# Side-chain recognition between a minibinder and a type VI secretion system protein

The target, a type VI secretion system domain-containing protein from Gammaproteobacteria (possibly a single domain): QRQADLAAEAAACCAEQGLGAALSLLDERIRRLKEPRERFCAELVLADLLAEEGMKALAAQHYQHLWQESERLGLMQWEPGMVSRLERLGASRRK

The starting design, a 94-residue minibinder: EKLSLEDIIKAFRRMLRKLLELNIKGGSENLEETIKELIRLLKKIFREAKKQYAKSSDSEDSEEYEELQKLFEELERIFLEEIKRLLRLLKLRQ

Backbone model:
């Protein structure tokens, strides 16, 4: 739920002020989040924004990092669909 | 409410550092493409920043506007030199 709210906020910021502003907003939010799973979700919003803006190789690096973090944080039990998505998106950029 | 140019540049620098660290740890399969995308992202961010600050200034010849333009040019040059240095290291990696 908070991930969807953040994604909408970042998208609105991107539309109104540009990609640089949206990235700055997300960077600030990620730095202030103390709970690792909340930071994980915020970083996923950042990766999705990069992918949407056509930065597919950058996004894939983020997706692979986040996939590895999902194992460390045990997120498979909480968000198995998200973990599967990260695995696919990270693997699709291995050329 | 409004994000400053300084904040955007700092966020970009942190993201660049993180992506380079992830590339070193995760191998180099997409390093060259990642660097190309970093160059595109840098150019896009500076283009957007120039537009935003042009809107804030009512004068084309204001001292503040001219100083900001020189700052953008210098920052772009510095980042491009760093990316070129990384590309040279990539070619030597073989």
């Amino acid at each position: 739920q908070r991930q969807a709210d953040l994604a909408a906020e970042a998208a609105a910021c991107c539309a109104e002020q540009g990609l640089g502003a949206a990235l700055s907003l997300l960077d600030e939010r990620i730095r202030r989040l103390k709970e690792p799973r909340e930071r994980f979700c915020a970083e996923l919003v950042l990766a999705d924004l990069l992918a949407e803006e056509g930065m597919k190789a950058l996004a894939a690096q983020h997706y692979q990092h986040l996939w590895q973090e999902s194992e460390r944080l045990g997120l498979m039990q909480w968000e198995p669909g998200m973990v599967s998505r990260l695995e696919r998106l990270g693997a699709s950029r291995r050329k | 409410e409004k994000l400053s140019l300084e904040d955007i540049i700092k966020a970009f620098r942190r993201m660049l550092r993180k992506l380079l660290e992830l590339n070193i740890k995760g191998g180099s399969e997409n390093l060259e493409e990642t660097i190309k995308e970093l160059i595109r992202l840098l150019k896009k961010i500076f283009r957007e920043a120039k537009k935003q600050y042009a809107k804030s200034s009512d004068s084309e010849d204001s001292e503040e506007y001219e100083e900001l333009q020189k700052l953008f040019e210098e920052l772009e040059r510095i980042f491009l030199e760093e990316i070129k240095r990384l590309l040279r290291l990539l070619k030597l990696r073989q």

Two binder helices lie across a largely helical site. Binder helix 1 runs past the target's Ser24, Asp27 and Glu43 toward His65. Helix 2 covers the target's Leu19, Gly20 and Leu23 and the stretch from Met55 to Leu58. All structures and outcomes here are computed, and none has been measured.

Every edit is in the binder, and each mutant is made from and compared with the baseline, the best design so far.

## Glutamate 37 to asparagine, glutamine 52 to glutamate

Together, these edits are predicted to weaken binding greatly, and the mutant has no reliable placement. In the baseline, Glu37 hydrogen-bonds to the backbone of the target's Lys56, Ala57 and Leu58, while Gln52 only grazes the target's Gln17. The shorter, neutral asparagine is the likelier cause, though the edits are not separated.

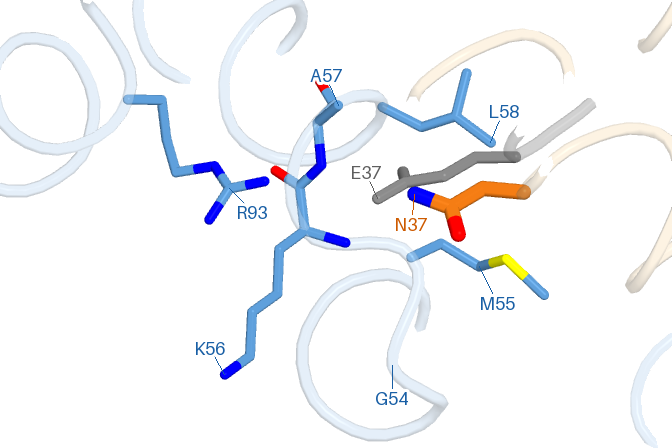
Glutamate 37 to asparagine, laid onto the earlier pose near target Met55 to Leu58, with the old side chain gray, the new one orange and target residues blue. These views use one predicted model apiece and draw its polar contacts as dashes; the text follows the consensus of the predictions, so the two can differ.

## Leucine 3 to isoleucine, glutamate 37 to phenylalanine

Predicted affinity falls sharply with this pair, and the binder's position becomes uncertain. Leu3 normally rests on the target's Ala21, Ser24 and Leu25, and isoleucine keeps its nonpolar character. Phenylalanine, however, cannot replace the hydrogen bonds of Glu37, which plausibly matters more.

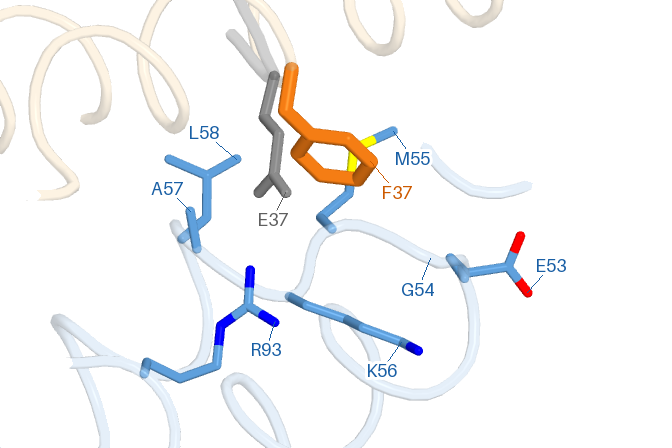
Glutamate 37 to phenylalanine, laid onto the earlier pose beside target Lys56, Ala57 and Leu58.

## Leucine 38 to threonine, leucine 41 to phenylalanine

The combination is computed to be highly unfavorable and yields no dependable complex. Baseline Leu38 contacts the target's Leu58, and Leu41 sits against its Leu19, Leu23 and Met55. Either a small polar residue or a bulky ring could spoil this hydrophobic fit.

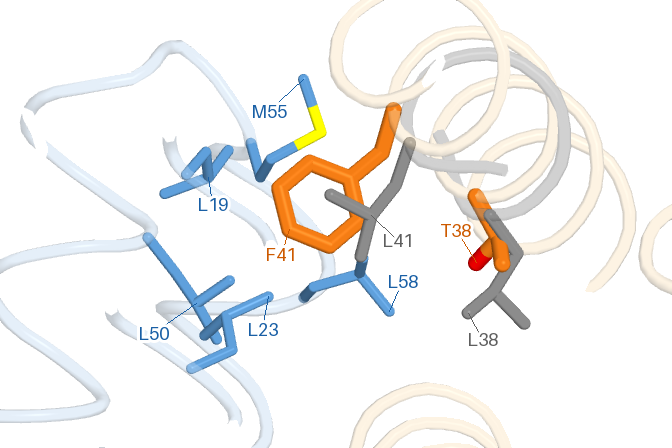
Leucine 38 to threonine and leucine 41 to phenylalanine, with target Leu19, Leu23, Met55 and Leu58.

## Asparagine 23 to arginine

Predicted binding is weaker with arginine, and no arrangement is modelled with confidence. Asn23 merely brushes the target's Gln61, so lost contacts explain little. A long, charged side chain may be hard to accommodate here.

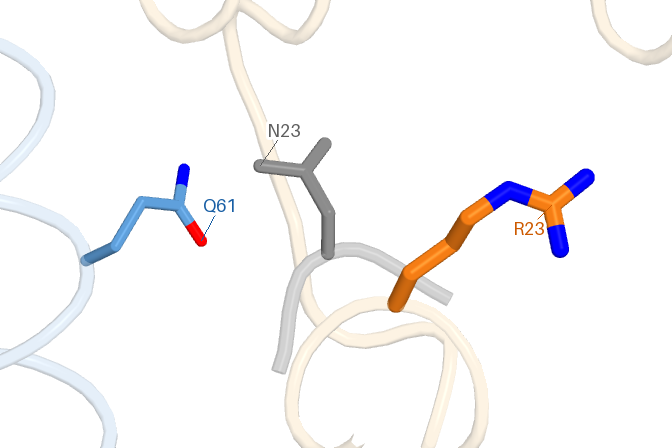
Asparagine 23 to arginine, beside target Gln61.

## Glutamate 37 to alanine

This single edit is predicted to be severely damaging, leaving the docking unresolved. Alanine removes the carboxylate without adding bulk, which suggests that Glu37 itself is needed. The target's Lys56 to Leu58 lie at the start of a helix, where unpaired backbone NH groups typically welcome a negatively charged acceptor.

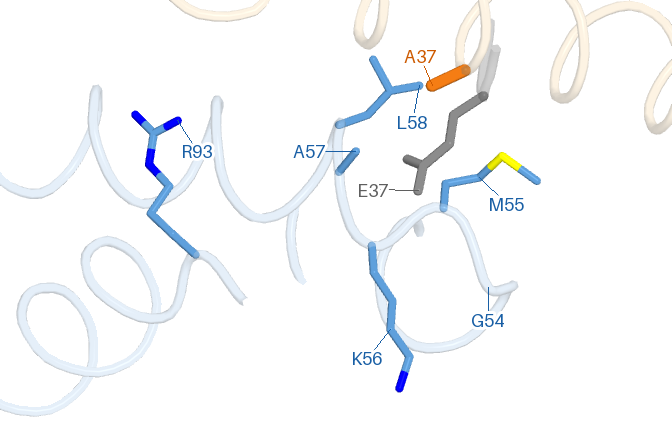
Glutamate 37 to alanine, with target Gly54 to Leu58 and Arg93.

## Methionine 15 to leucine, leucine 22 to phenylalanine

This pair is predicted to strengthen binding, and both edits enter the baseline. Where Leu22 met only the target's His65, Phe22 spreads across Gln61, His62 and His65. Position 15 gives up its packing on the target's Leu23, while the binder's Thr34 gains a hydrogen bond to target Gln61. The broad aromatic face is a plausible source of the gain, but neither edit is tested alone.

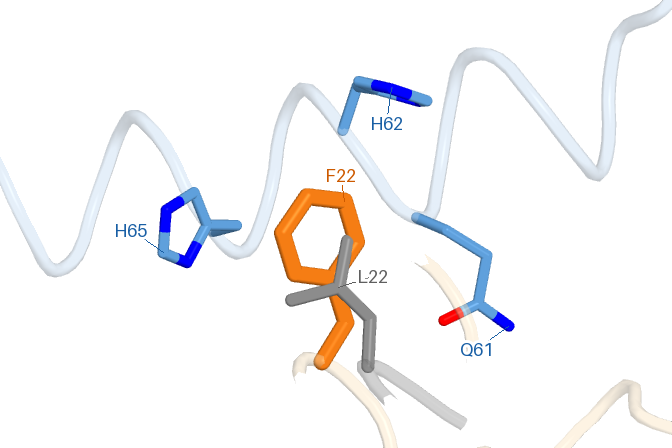
Leucine 22 to phenylalanine, against target Gln61, His62 and His65.

## Leucine 3 to alanine

Alanine is predicted to be tolerated, with no clear change, so the baseline keeps Leu3. Both side chains touch the target's Ala21. A methyl group apparently suffices at this loop position.

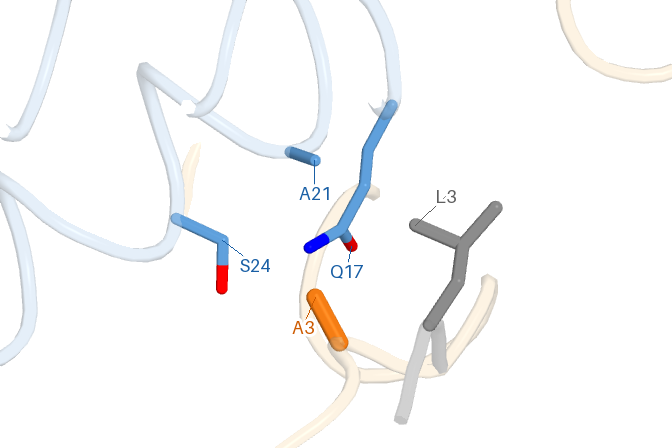
Leucine 3 to alanine, near target Gln17, Ala21 and Ser24.

## Lysine 44 to tyrosine

With tyrosine, predicted affinity falls steeply and the binder finds no convincing position. Lys44 lies against the target's Leu19, a contact that its flexible hydrocarbon stem can supply. A rigid ring may not fit, although this contact alone does not explain so large a loss.

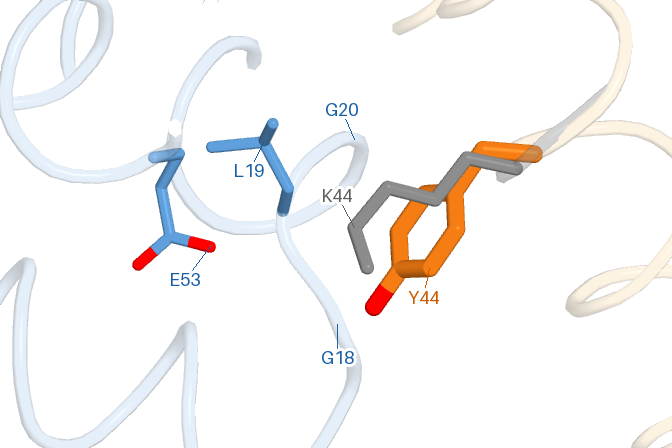
Lysine 44 to tyrosine, with target Gly18, Leu19, Gly20 and Glu53.

## Leucine 19 to phenylalanine

The edit is computed to be favorable and is carried forward. The binder's Leu19 touched the target's Leu58 and Gln61; Phe19 keeps these contacts and also reaches Leu50. The binder's Thr34 now meets target Leu58 as well. The ring seems to fill nonpolar space that leucine left open.

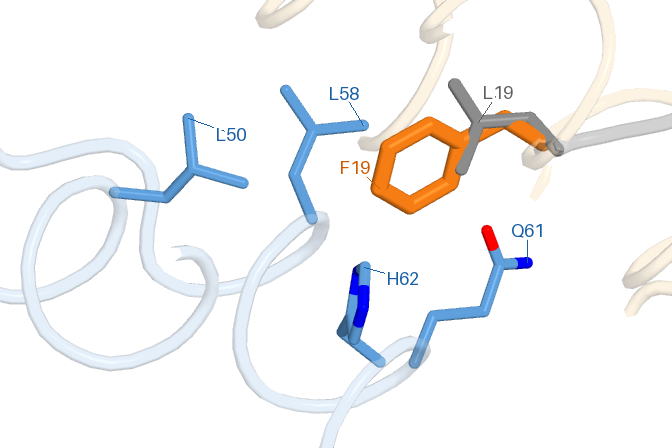
Leucine 19 to phenylalanine, among target Leu50, Leu58, Gln61 and His62.

## Glutamate 37 to phenylalanine

Made alone in the current baseline, this edit is predicted to weaken binding greatly. Phe37 still contacts the target's Ala57 and Leu58, but the backbone hydrogen bonds disappear. The binder's Glu33, Thr34 and Arg40 also lose contacts nearby, suggesting that the glutamate positions this whole part of helix 2.

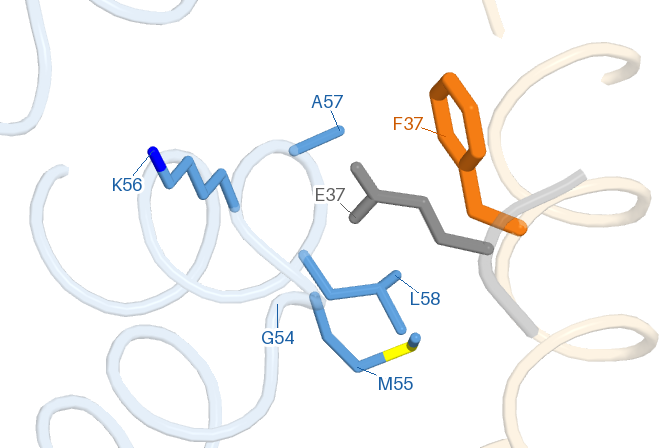
Glutamate 37 to phenylalanine, beside target Gly54 to Leu58.

## Glutamate 33 to aspartate, leucine 41 to methionine

Predicted binding is essentially unchanged, and neither edit is kept. The shorter Asp33 draws back from the target's Ala57. Met41 retains the target's Leu23 and Met55 and exchanges Leu19 for Leu50, so a flexible nonpolar chain of similar size appears to serve here.

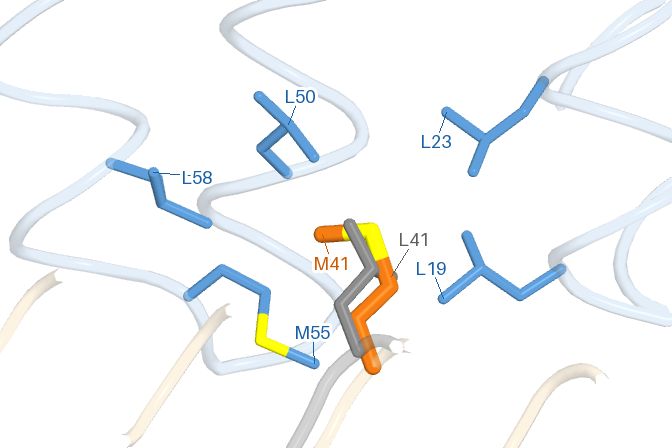
Leucine 41 to methionine, among target Leu19, Leu23, Leu50 and Met55.

## Phenylalanine 19 to tyrosine

Tyrosine is computed to be roughly neutral, and Phe19 stays. The ring remains on the target's Leu50 and Leu58, trading contact with Gln61 for a hydrogen bond to His62. Burying a hydroxyl costs its interactions with water, which may cancel the benefit of the new bond.

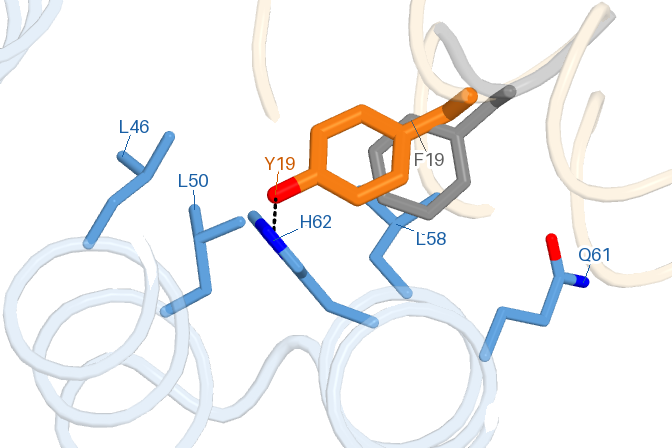
Phenylalanine 19 to tyrosine, with target Leu50, Leu58, Gln61 and His62.

## Glutamate 37 to leucine

Predicted binding is far weaker with leucine. It touches the target's Ala57 and Leu58 but cannot hydrogen-bond to their backbone. The binder shifts, and its Phe22, Glu33 and Thr34 lose contacts. As with phenylalanine, nonpolar packing seems a poor substitute for the carboxylate.

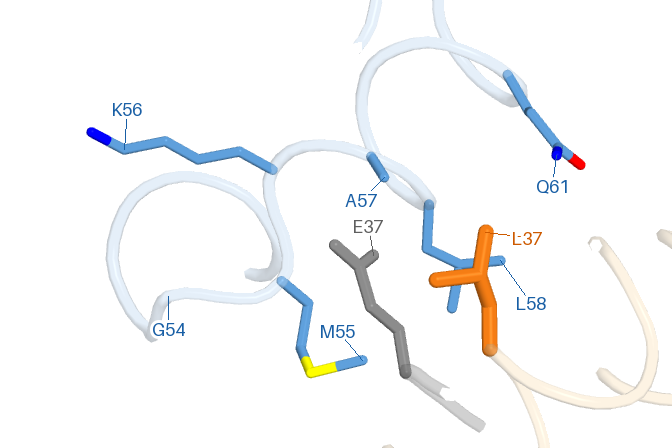
Glutamate 37 to leucine, near target Gly54 to Leu58 and Gln61.

## Aspartate 7 to asparagine, leucine 15 to asparagine

These edits are together computed to be unfavorable. Position 7 skims the target's Ser24 either way. Leu15 lightly touched the target's Leu50, whereas Asn15 sits loosely by Leu23, Asp27 and Leu46, and the binder's Thr34 and Arg40 lose some packing. An amide among leucines may be costly, as may asparagine's low helix propensity, but neither edit can be singled out.

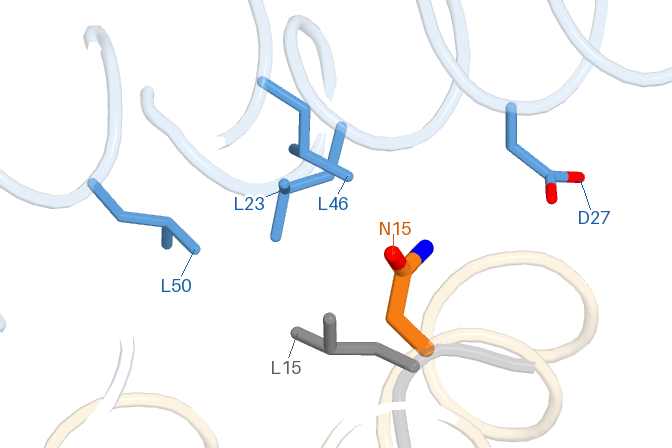
Leucine 15 to asparagine, with target Leu23, Asp27, Leu46 and Leu50.

## Leucine 41 to histidine

Histidine is predicted to be very damaging, and no trustworthy complex emerges. The target's Leu19, Leu23 and Met55, which surround the binder's Leu41, offer a polar ring little to hydrogen-bond with. Both shape and polarity probably count against it.

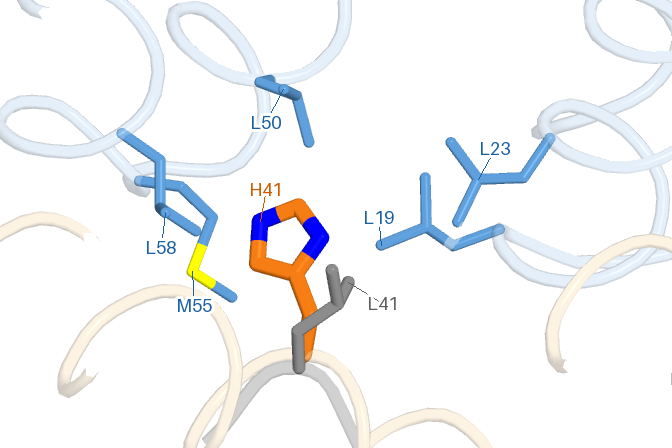
Leucine 41 to histidine, laid onto the earlier pose among target Leu19, Leu23 and Met55.

## Glycine 26 to asparagine

Predicted affinity rises, and Asn26 joins the baseline. Glycine made no lasting contact, whereas the amide hydrogen-bonds to the target's Gln68, likely extending the interface. Other contacts readjust: the binder's Phe22 moves from target His62 to Gln64, and its Glu37 and Arg40 give up some packing.

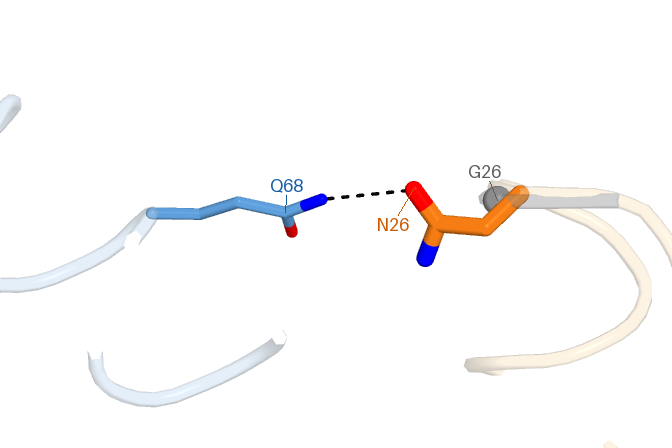
Glycine 26 to asparagine, next to target Gln68.

## Isoleucine 8 to threonine, asparagine 23 to threonine

The two threonines are predicted to weaken binding. Thr23 preserves the hydrogen bond that Asn23 now makes to the target's Gln61. Thr8 gains one to the backbone of target Gly20 but loses isoleucine's contact with Ala21, and the binder's Ala11, Phe19 and Thr34 also shed contacts. Lost packing may outweigh the added bond, though either edit could be responsible.

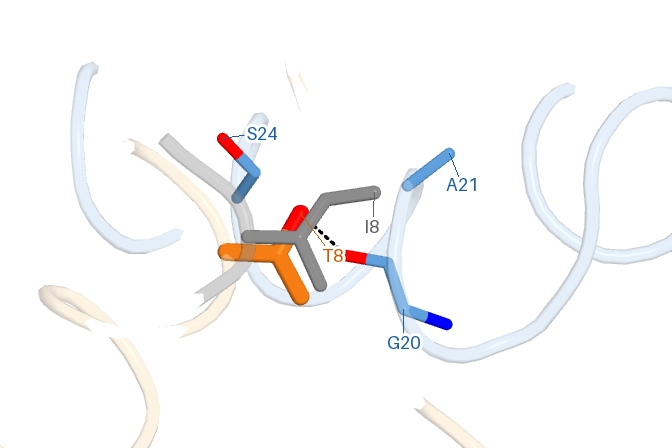
Isoleucine 8 to threonine, with target Gly20, Ala21 and Ser24.

## Leucine 41 to threonine

Threonine is computed to be strongly unfavorable. It only grazes the target's Leu19, Leu23 and Met55, against which leucine packed. It appears too short and polar to fill this hydrophobic patch.

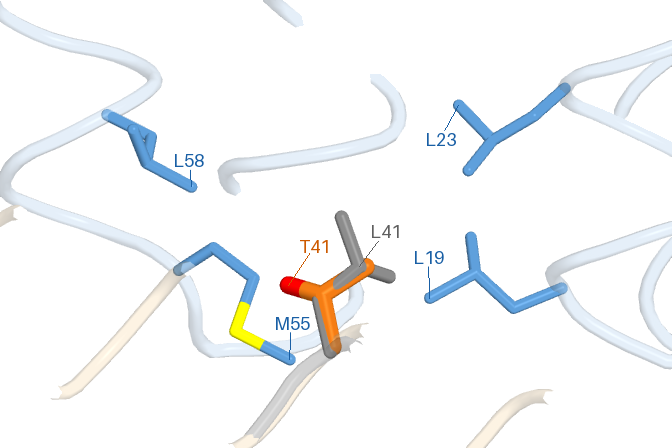
Leucine 41 to threonine, near target Leu19, Leu23, Met55 and Leu58.

## The final design

The best design carries methionine 15 to leucine, leucine 19 to phenylalanine, leucine 22 to phenylalanine and glycine 26 to asparagine. Its predicted binding is much stronger than that of the starting design, and its interface is modelled with confidence.

The final sequence: EKLSLEDIIKAFRRLLRKFLEFNIKNGSENLEETIKELIRLLKKIFREAKKQYAKSSDSEDSEEYEELQKLFEELERIFLEEIKRLLRLLKLRQ

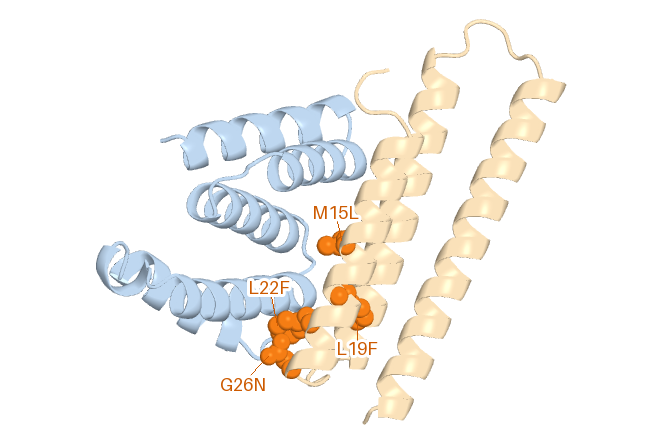
The final complex, with the target pale blue, the binder pale orange and the side chains that differ from the start as orange spheres.

## What this target wants from a binder

On binder helix 2, the predictions favor glutamate at 37, bonded to the target backbone from Lys56 to Leu58, and leucine or perhaps methionine at 41, against the target's Leu23 and Met55. The binder's Glu48 makes similar backbone bonds at target Leu19 and Gly20, though it is never varied.

On helix 1, they favor phenylalanine or tyrosine at 19, beside the target's Leu58, and asparagine at 26, reaching its Gln68. Phenylalanine at 22, over target Gln61 and His65, is favored in combination with leucine at 15. The binder's Arg14 and Lys18 form untested salt bridges with target Asp27 and Glu43, while position 3 tolerates alanine.

The predictions argue against nonpolar replacements for Glu37, histidine or threonine at 41, tyrosine at 44 and arginine at 23. Less certainly, they disfavor polar residues at binder positions 8, 15 and 38, each tried only alongside another edit.